Researcher: The target is a CENP-V/GFA domain-containing protein from Gammaproteobacteria, possibly just one domain: MGIISGACFCKAVQYELLTESQMQGLCYCTDCQVVGGSSHWTSYAVAPSDVRLLEGALTPYTYDPGSGREVTRHFCGTCGTQIMVQSDELGVASVNAMTFDDATKLTPQIAYFGGSAPRWCEVDPRLRAFGDAE

The starting minibinder has 92 residues: GVAERLAEAIRARDPKAVYQIQKEAIKAGENLIEVVREIARRHGLSLSEIKFHMQLALMVYFVHPPDPELDEAALKFLDQLNELVKEEKAKQ

Backbone model:
Amino acid sequence: MGIISGACFCKAVQYELLTESQMQGLCYCTDCQVVGGSSHWTSYAVAPSDVRLLEGALTPYTYDPGSGREVTRHFCGTCGTQIMVQSDELGVASVNAMTFDDATKLTPQIAYFGGSAPRWCEVDPRLRAFGDAE
Amino acid sequence: GVAERLAEAIRARDPKAVYQIQKEAIKAGENLIEVVREIARRHGLSLSEIKFHMQLALMVYFVHPPDPELDEAALKFLDQLNELVKEEKAKQ
Repeated sequence: MGIISGACFCKAVQYELLTESQMQGLCYCTDCQVVGGSSHWTSYAVAPSDVRLLEGALTPYTYDPGSGREVTRHFCGTCGTQIMVQSDELGVASVNAMTFDDATKLTPQIAYFGGSAPRWCEVDPRLRAFGDAE
Repeated sequence: GVAERLAEAIRARDPKAVYQIQKEAIKAGENLIEVVREIARRHGLSLSEIKFHMQLALMVYFVHPPDPELDEAALKFLDQLNELVKEEKAKQ
């Protein structure tokens, strides 16, 4: 059953999530900054099989973020809205929670790569830090 | 043990701890698939839940690969984990 619905800006792509995320976070890596056009990406992590496309088609962009393994960013080919980034090999999809029909109830727990946040941006110190170099 | 430590880290939603415990276990030669079976059997977490959190914590390899020695072992483990979950679902 779909429990969360979302869409791109122009509504040509509509989707639902079949489950709540087991991990919500904010990703501050520079890829997420560029792709999201923000200091961070509001990550709602689910299994790829929990994302059900209801209308439209996503346009893929596949690349290597520097690990030697590929990830795929999925966006609306009409308006450019970034919907999710996915690794089939890891079995994880990170959905852009700001594309939810109702994004007001998010409870982020983790700050991924907070050390990469722009200096003009404050990372909430209550978030658990993960991913920064030690 | 390893299974108890991983189960506690998963319940705490602490991906840094999950990552570090996996890294230590791989370097120590632990059989991570047997660890997953023990977590599912003894610690009240489903295979899908265990898979999700262990995969998420390894995501760090794809942005900041922390240790090339771990790369092959982690990928082999992930392949085995996917097969285990698939087999268990097929019994339903």

How does it sit?

Modeller: It has no reliable placement on the target. None of these binders has been made or assayed, so all structures and binding effects are predictions.

Researcher: What does arginine in place of the binder's Pro65 do?

Modeller: Predicted affinity increases greatly, and this mutant becomes the working design. The binder now has a defined position, with this loop arginine hydrogen-bonding to the backbone of target Gly131. Its long side chain offers donors that proline lacks, which may help anchor the loop.

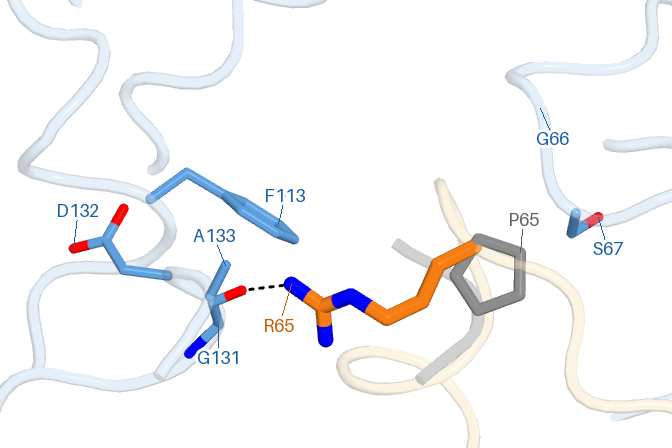
Arginine in place of Pro65 near target Gly131, with the old side chain gray, the new one orange and target residues blue. Only one of the repeated predictions is pictured each time, with dashes for its possible hydrogen bonds; only those that persist from model to model count as bonds in the text.

Researcher: And histidine in place of Arg13, leucine in place of both Lys16 and Phe52, and valine in place of Arg65?

Modeller: The modelled interface deteriorates sharply, leaving no dependable pose. Both arginines had bonded to target backbone, Lys16 had paired with target Glu134, and Phe52 had rested against target Gln22, Met23, Ala45 and Val46. Any of these losses could matter.

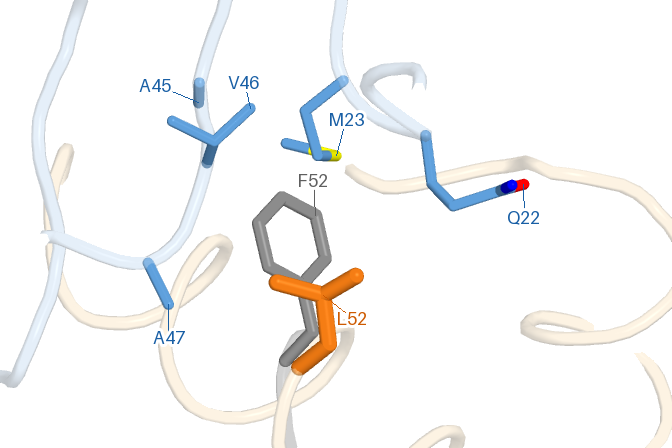
Leucine in place of Phe52, near target Gln22, Met23, Ala45 and Val46.

Researcher: What about alanine in place of Asp71, in helix 5?

Modeller: The modelled interface improves, so the mutation is kept. A salt bridge to target Arg69 dwindles to a faint contact, which hardly explains the gain. Adjustments elsewhere may: binder Gln55 now packs against target Leu90, and binder Arg65 also bonds to the backbone of target Asp132, although a backbone bond to target Ser67 goes.

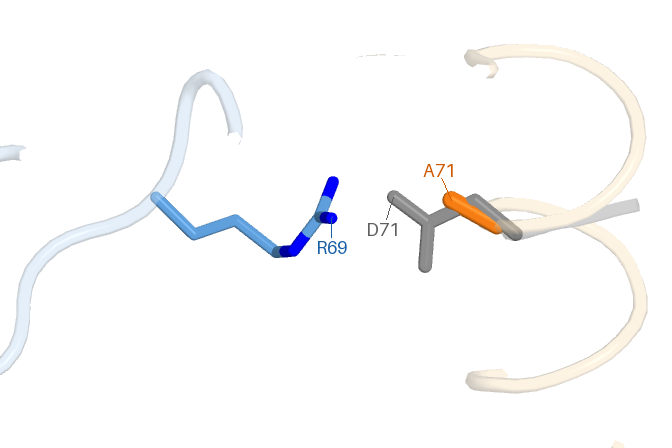
Alanine in place of Asp71, beside target Arg69.

Researcher: Take methionine in place of Leu56, glutamine in place of Val63, aspartate in place of Pro66 and glutamate in place of Leu75.

Modeller: Predicted affinity decreases steeply, and the placement becomes uncertain. Leu56 had covered target Met23, Val63 target Pro65 and Phe113, and Leu75 target Arg69, Glu89 and Leu90. Polar replacements may suit that packing poorly, but no mutation is isolated.

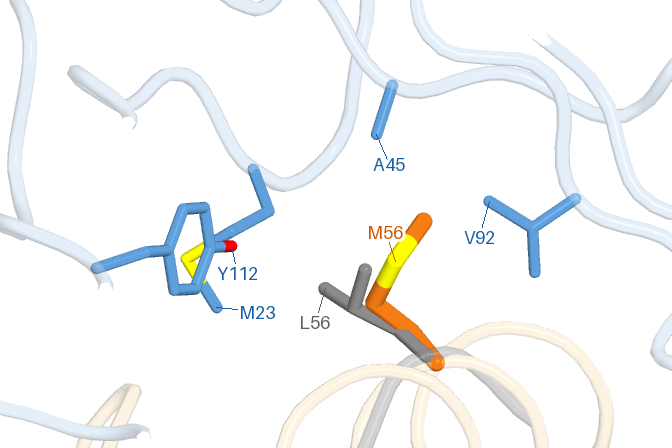
Methionine in place of Leu56, overlaid on the earlier pose near target Met23 and Val92.

Researcher: Glycine in place of Gln55, in helix 4?

Modeller: There is a large decrease in predicted affinity. Glutamine had bonded to the backbone of target Leu90 and packed against it and neighbouring Gly91. Glycine, lacking a side chain, only grazes this patch, and binder Asp14 also loses its salt bridge to target Arg128.

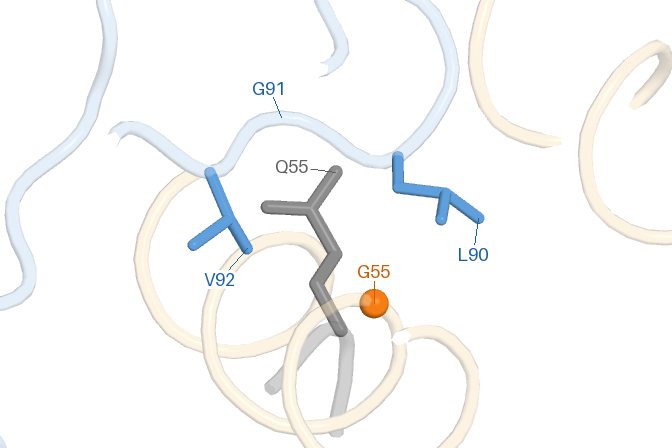
Glycine in place of Gln55, near target Leu90, Gly91 and Val92.

Researcher: How does leucine in place of Tyr61 fare?

Modeller: The modelled interface deteriorates badly, with no settled pose. This helix 4 tyrosine had only brushed target Phe130, so its contacts do not explain the result.

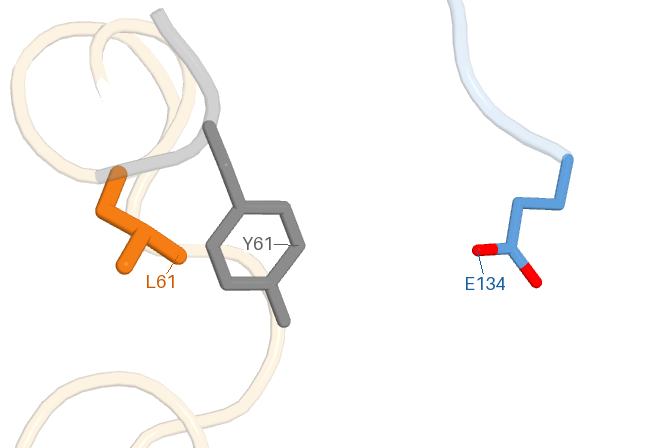
Leucine in place of Tyr61, with target Glu134.

Researcher: Consider threonine in place of Ser48, isoleucine in place of Met59, valine in place of Arg65 and histidine in place of Pro66.

Modeller: Predicted affinity decreases, and the binder docks differently. Position 59 leaves target Ser87 and Leu90 for target Met23, Tyr112 and Phe130. The loop gives up its arginine's hydrogen bonds and meets target Gln22 instead. The individual effects cannot be separated.

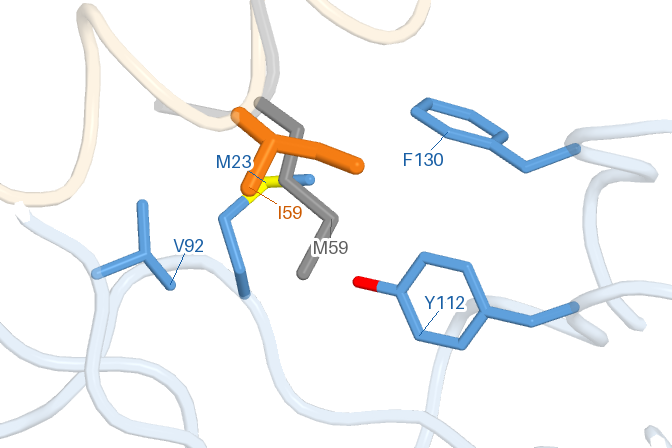
Isoleucine in place of Met59 near target Met23, Val92, Tyr112 and Phe130, with the old binder overlaid on the new pose.

Researcher: Lysine in place of Arg11?

Modeller: Predicted affinity is essentially unchanged, and the working design keeps arginine. Both are positively charged, and neither steadily reaches the target from helix 1.

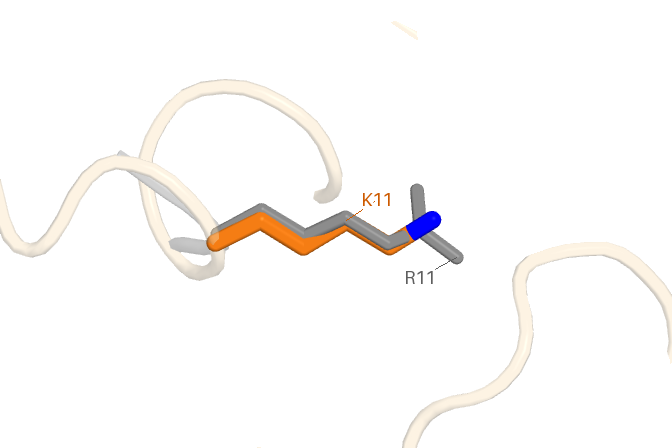
Lysine in place of Arg11, with no target residue close enough to draw.

Researcher: What of methionine in place of Tyr19, phenylalanine in place of Val60, and aspartate in place of both Pro66 and Leu75?

Modeller: The modelled interface deteriorates greatly. Tyr19 and Val60 had both packed against target Phe130; in a different pose, their replacements merely skim the region around target Leu90. A new salt bridge from binder Asp75 to target Arg128 evidently does not compensate.

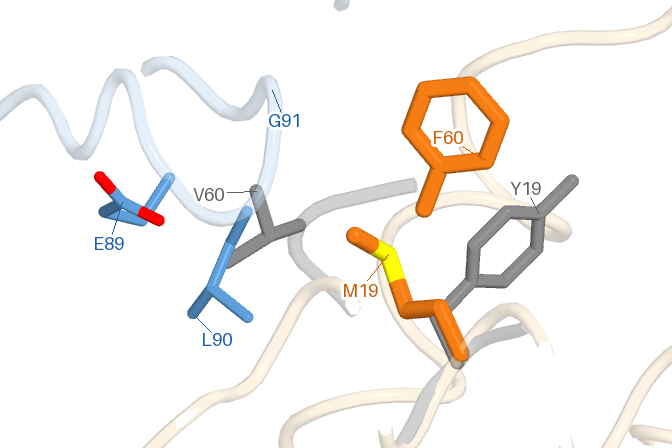
Phenylalanine in place of Val60 and methionine in place of Tyr19 near target Glu89, Leu90 and Gly91, with the old binder overlaid on the new pose.

Researcher: And valine in place of Phe52, in helix 4?

Modeller: Predicted affinity decreases. The ring had spanned target Gln22, Met23, Ala45 and Val46, whereas valine meets target Ala133 in another pose. It is probably too short to cover the original patch.

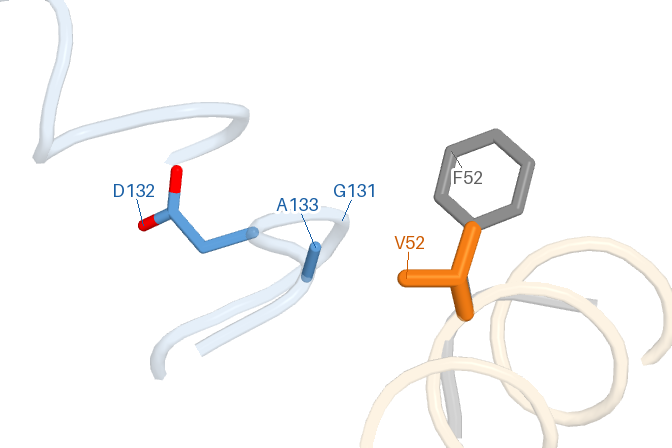
Valine in place of Phe52 near target Ala133, with the old binder overlaid on the new pose.

Researcher: Arginine in place of Val60?

Modeller: This mutant's modelled interface deteriorates severely. Valine had nestled against the target's Tyr112, Phe113 and Phe130. That aromatic cluster seems not to accommodate a long, charged side chain, and the binder repositions with arginine bonding to the backbone of target Leu90.

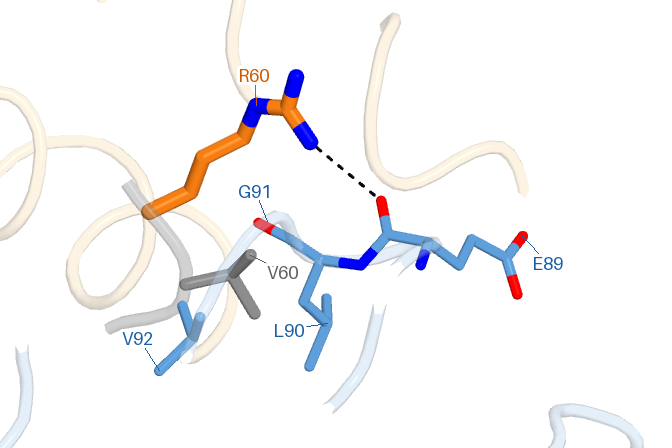
Arginine in place of Val60 near target Leu90, with the old binder overlaid on the new pose.

Researcher: What happens with isoleucine in place of Pro66?

Modeller: Predicted affinity decreases sharply, and no clear docking remains. Proline had made only light contact with target Gly66 and Ser67, so its value may lie in restraining the binder's loop.

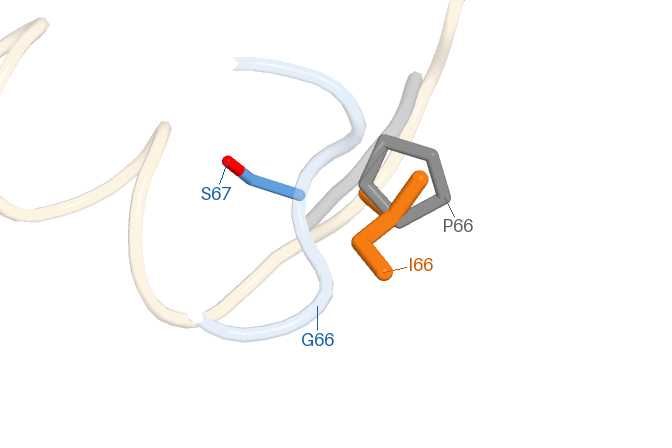
Isoleucine in place of Pro66, near target Gly66 and Ser67.

Researcher: Glycine in place of Ala57?

Modeller: The modelled interface deteriorates greatly, and the pose changes. Alanine had scarcely touched target Phe130, and glycine makes no lasting contact. Glycine's flexibility may weaken helix 4.

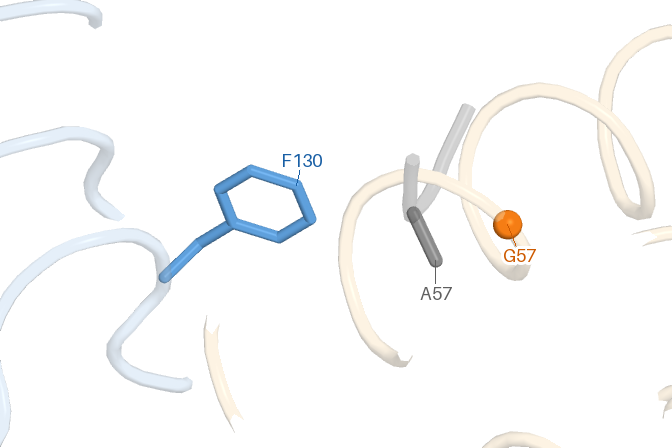
Glycine in place of Ala57, with target Phe130.

Researcher: How about isoleucine in place of both Lys16 and Gln22, glycine in place of Gln55 and leucine in place of Tyr61?

Modeller: Predicted affinity increases, and all four enter the working design. In helix 2, Lys16 had packed against target Phe130; isoleucine also reaches target Ile110 and Arg128, plausibly a better nonpolar fit. Binder position 22 has no steady contact either way, and Gly55 and Leu61 touch only lightly. The pose shifts, adding hydrogen bonds from binder Arg13 to target Gln22 and binder Lys51 to the backbone of target Glu89, while some packing against target Met23 is lost.

Gly55 and Leu61 are each very damaging alone, so their effects apparently depend on their companions. No single mutation can take the credit.

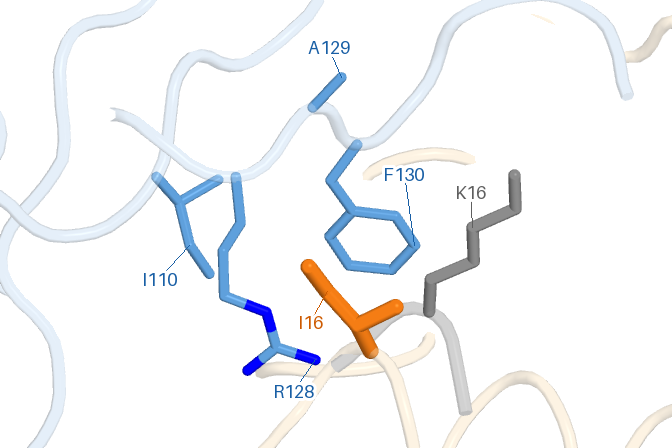
Isoleucine in place of Lys16, near target Ile110, Arg128 and Phe130.

Researcher: And glutamine in place of both Lys51 and Arg65, leucine in place of His64 and arginine in place of Leu78?

Modeller: The modelled interface deteriorates drastically, and the binder cannot be placed reliably. Lys51 and Arg65 had bonded to the backbones of target Glu89 and Ser67 respectively, Leu78 had leaned on target Glu89, and His64 had made little contact. Shorter glutamines might miss those bonds, though any of the four could contribute.

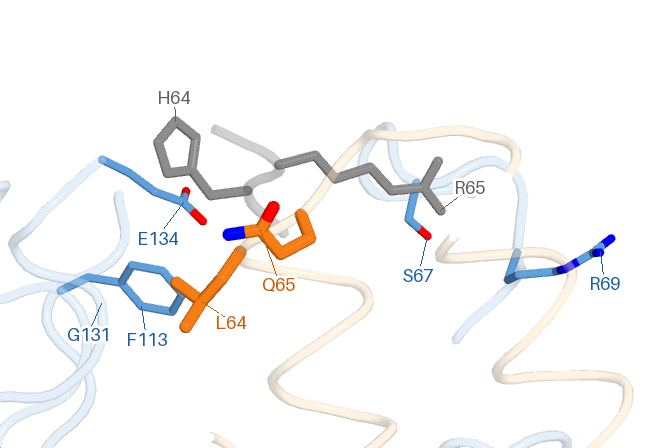
Leucine in place of His64 and glutamine in place of Arg65, near target Ser67, Arg69, Phe113 and Gly131.

Researcher: Phenylalanine in place of Val60, on its own?

Modeller: Predicted affinity decreases greatly. The ring keeps valine's contacts with target Phe113, Phe130 and Gly131 but loses target Tyr112. Its bulk may displace other residues, since binder Ile16, Lys51 and Met59 each lose an interaction, despite new packing by binder Phe62 and Leu75.

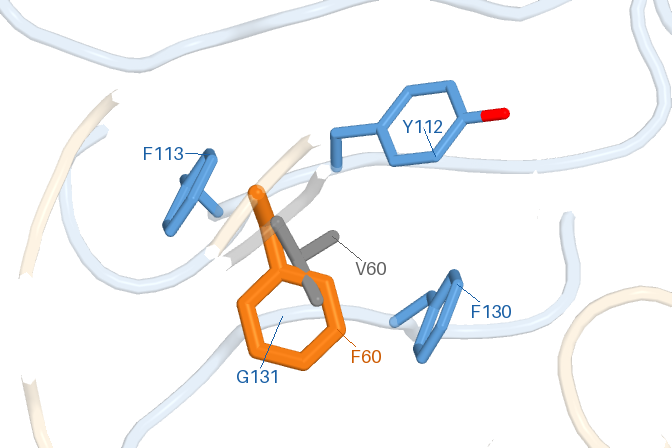
Phenylalanine in place of Val60, near target Tyr112, Phe113, Phe130 and Gly131.

Researcher: Which design comes out best?

Modeller: The working design carrying Ile16, Ile22, Gly55, Leu61, Arg65 and Ala71, whose predicted affinity is far above the start's: GVAERLAEAIRARDPIAVYQIIKEAIKAGENLIEVVREIARRHGLSLSEIKFHMGLALMVLFVHRPDPELAEAALKFLDQLNELVKEEKAKQ

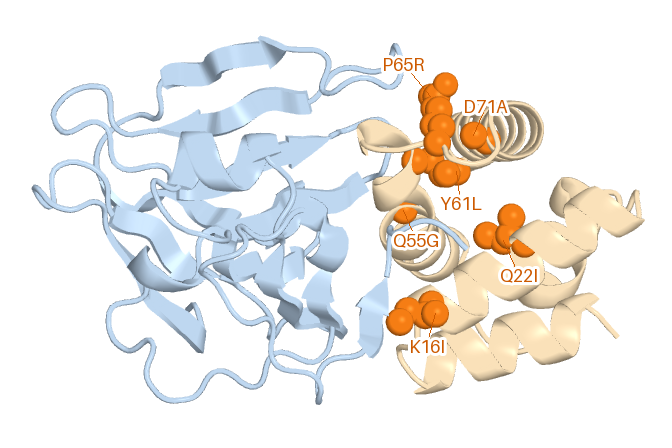
The final complex, with the target pale blue, the binder pale orange and side chains that differ from the start as orange spheres.

Researcher: What does this target want from a binder?

Modeller: The predictions favor well-fitted nonpolar side chains along helix 4: compact Val60 against the target's Tyr112, Phe113 and Phe130, aromatic Phe52 against its Val46, Ala47 and Val92, and Leu56 and Met59 between them. From helix 2, Ile16 and Tyr19 cover target Phe130.

Around this core, they favor long hydrogen-bond donors reaching target backbone, as Arg65 and Lys51 do. Binder Asp14, Lys23 and Asp79 add salt bridges to target Arg128, Glu134 and Arg69 respectively.

They disfavor bulk or positive charge at binder position 60, a small side chain at 52, glycine at 57 and replacing Pro66. Gly55 and Leu61 are favored only as part of the combination with Ile16 and Ile22.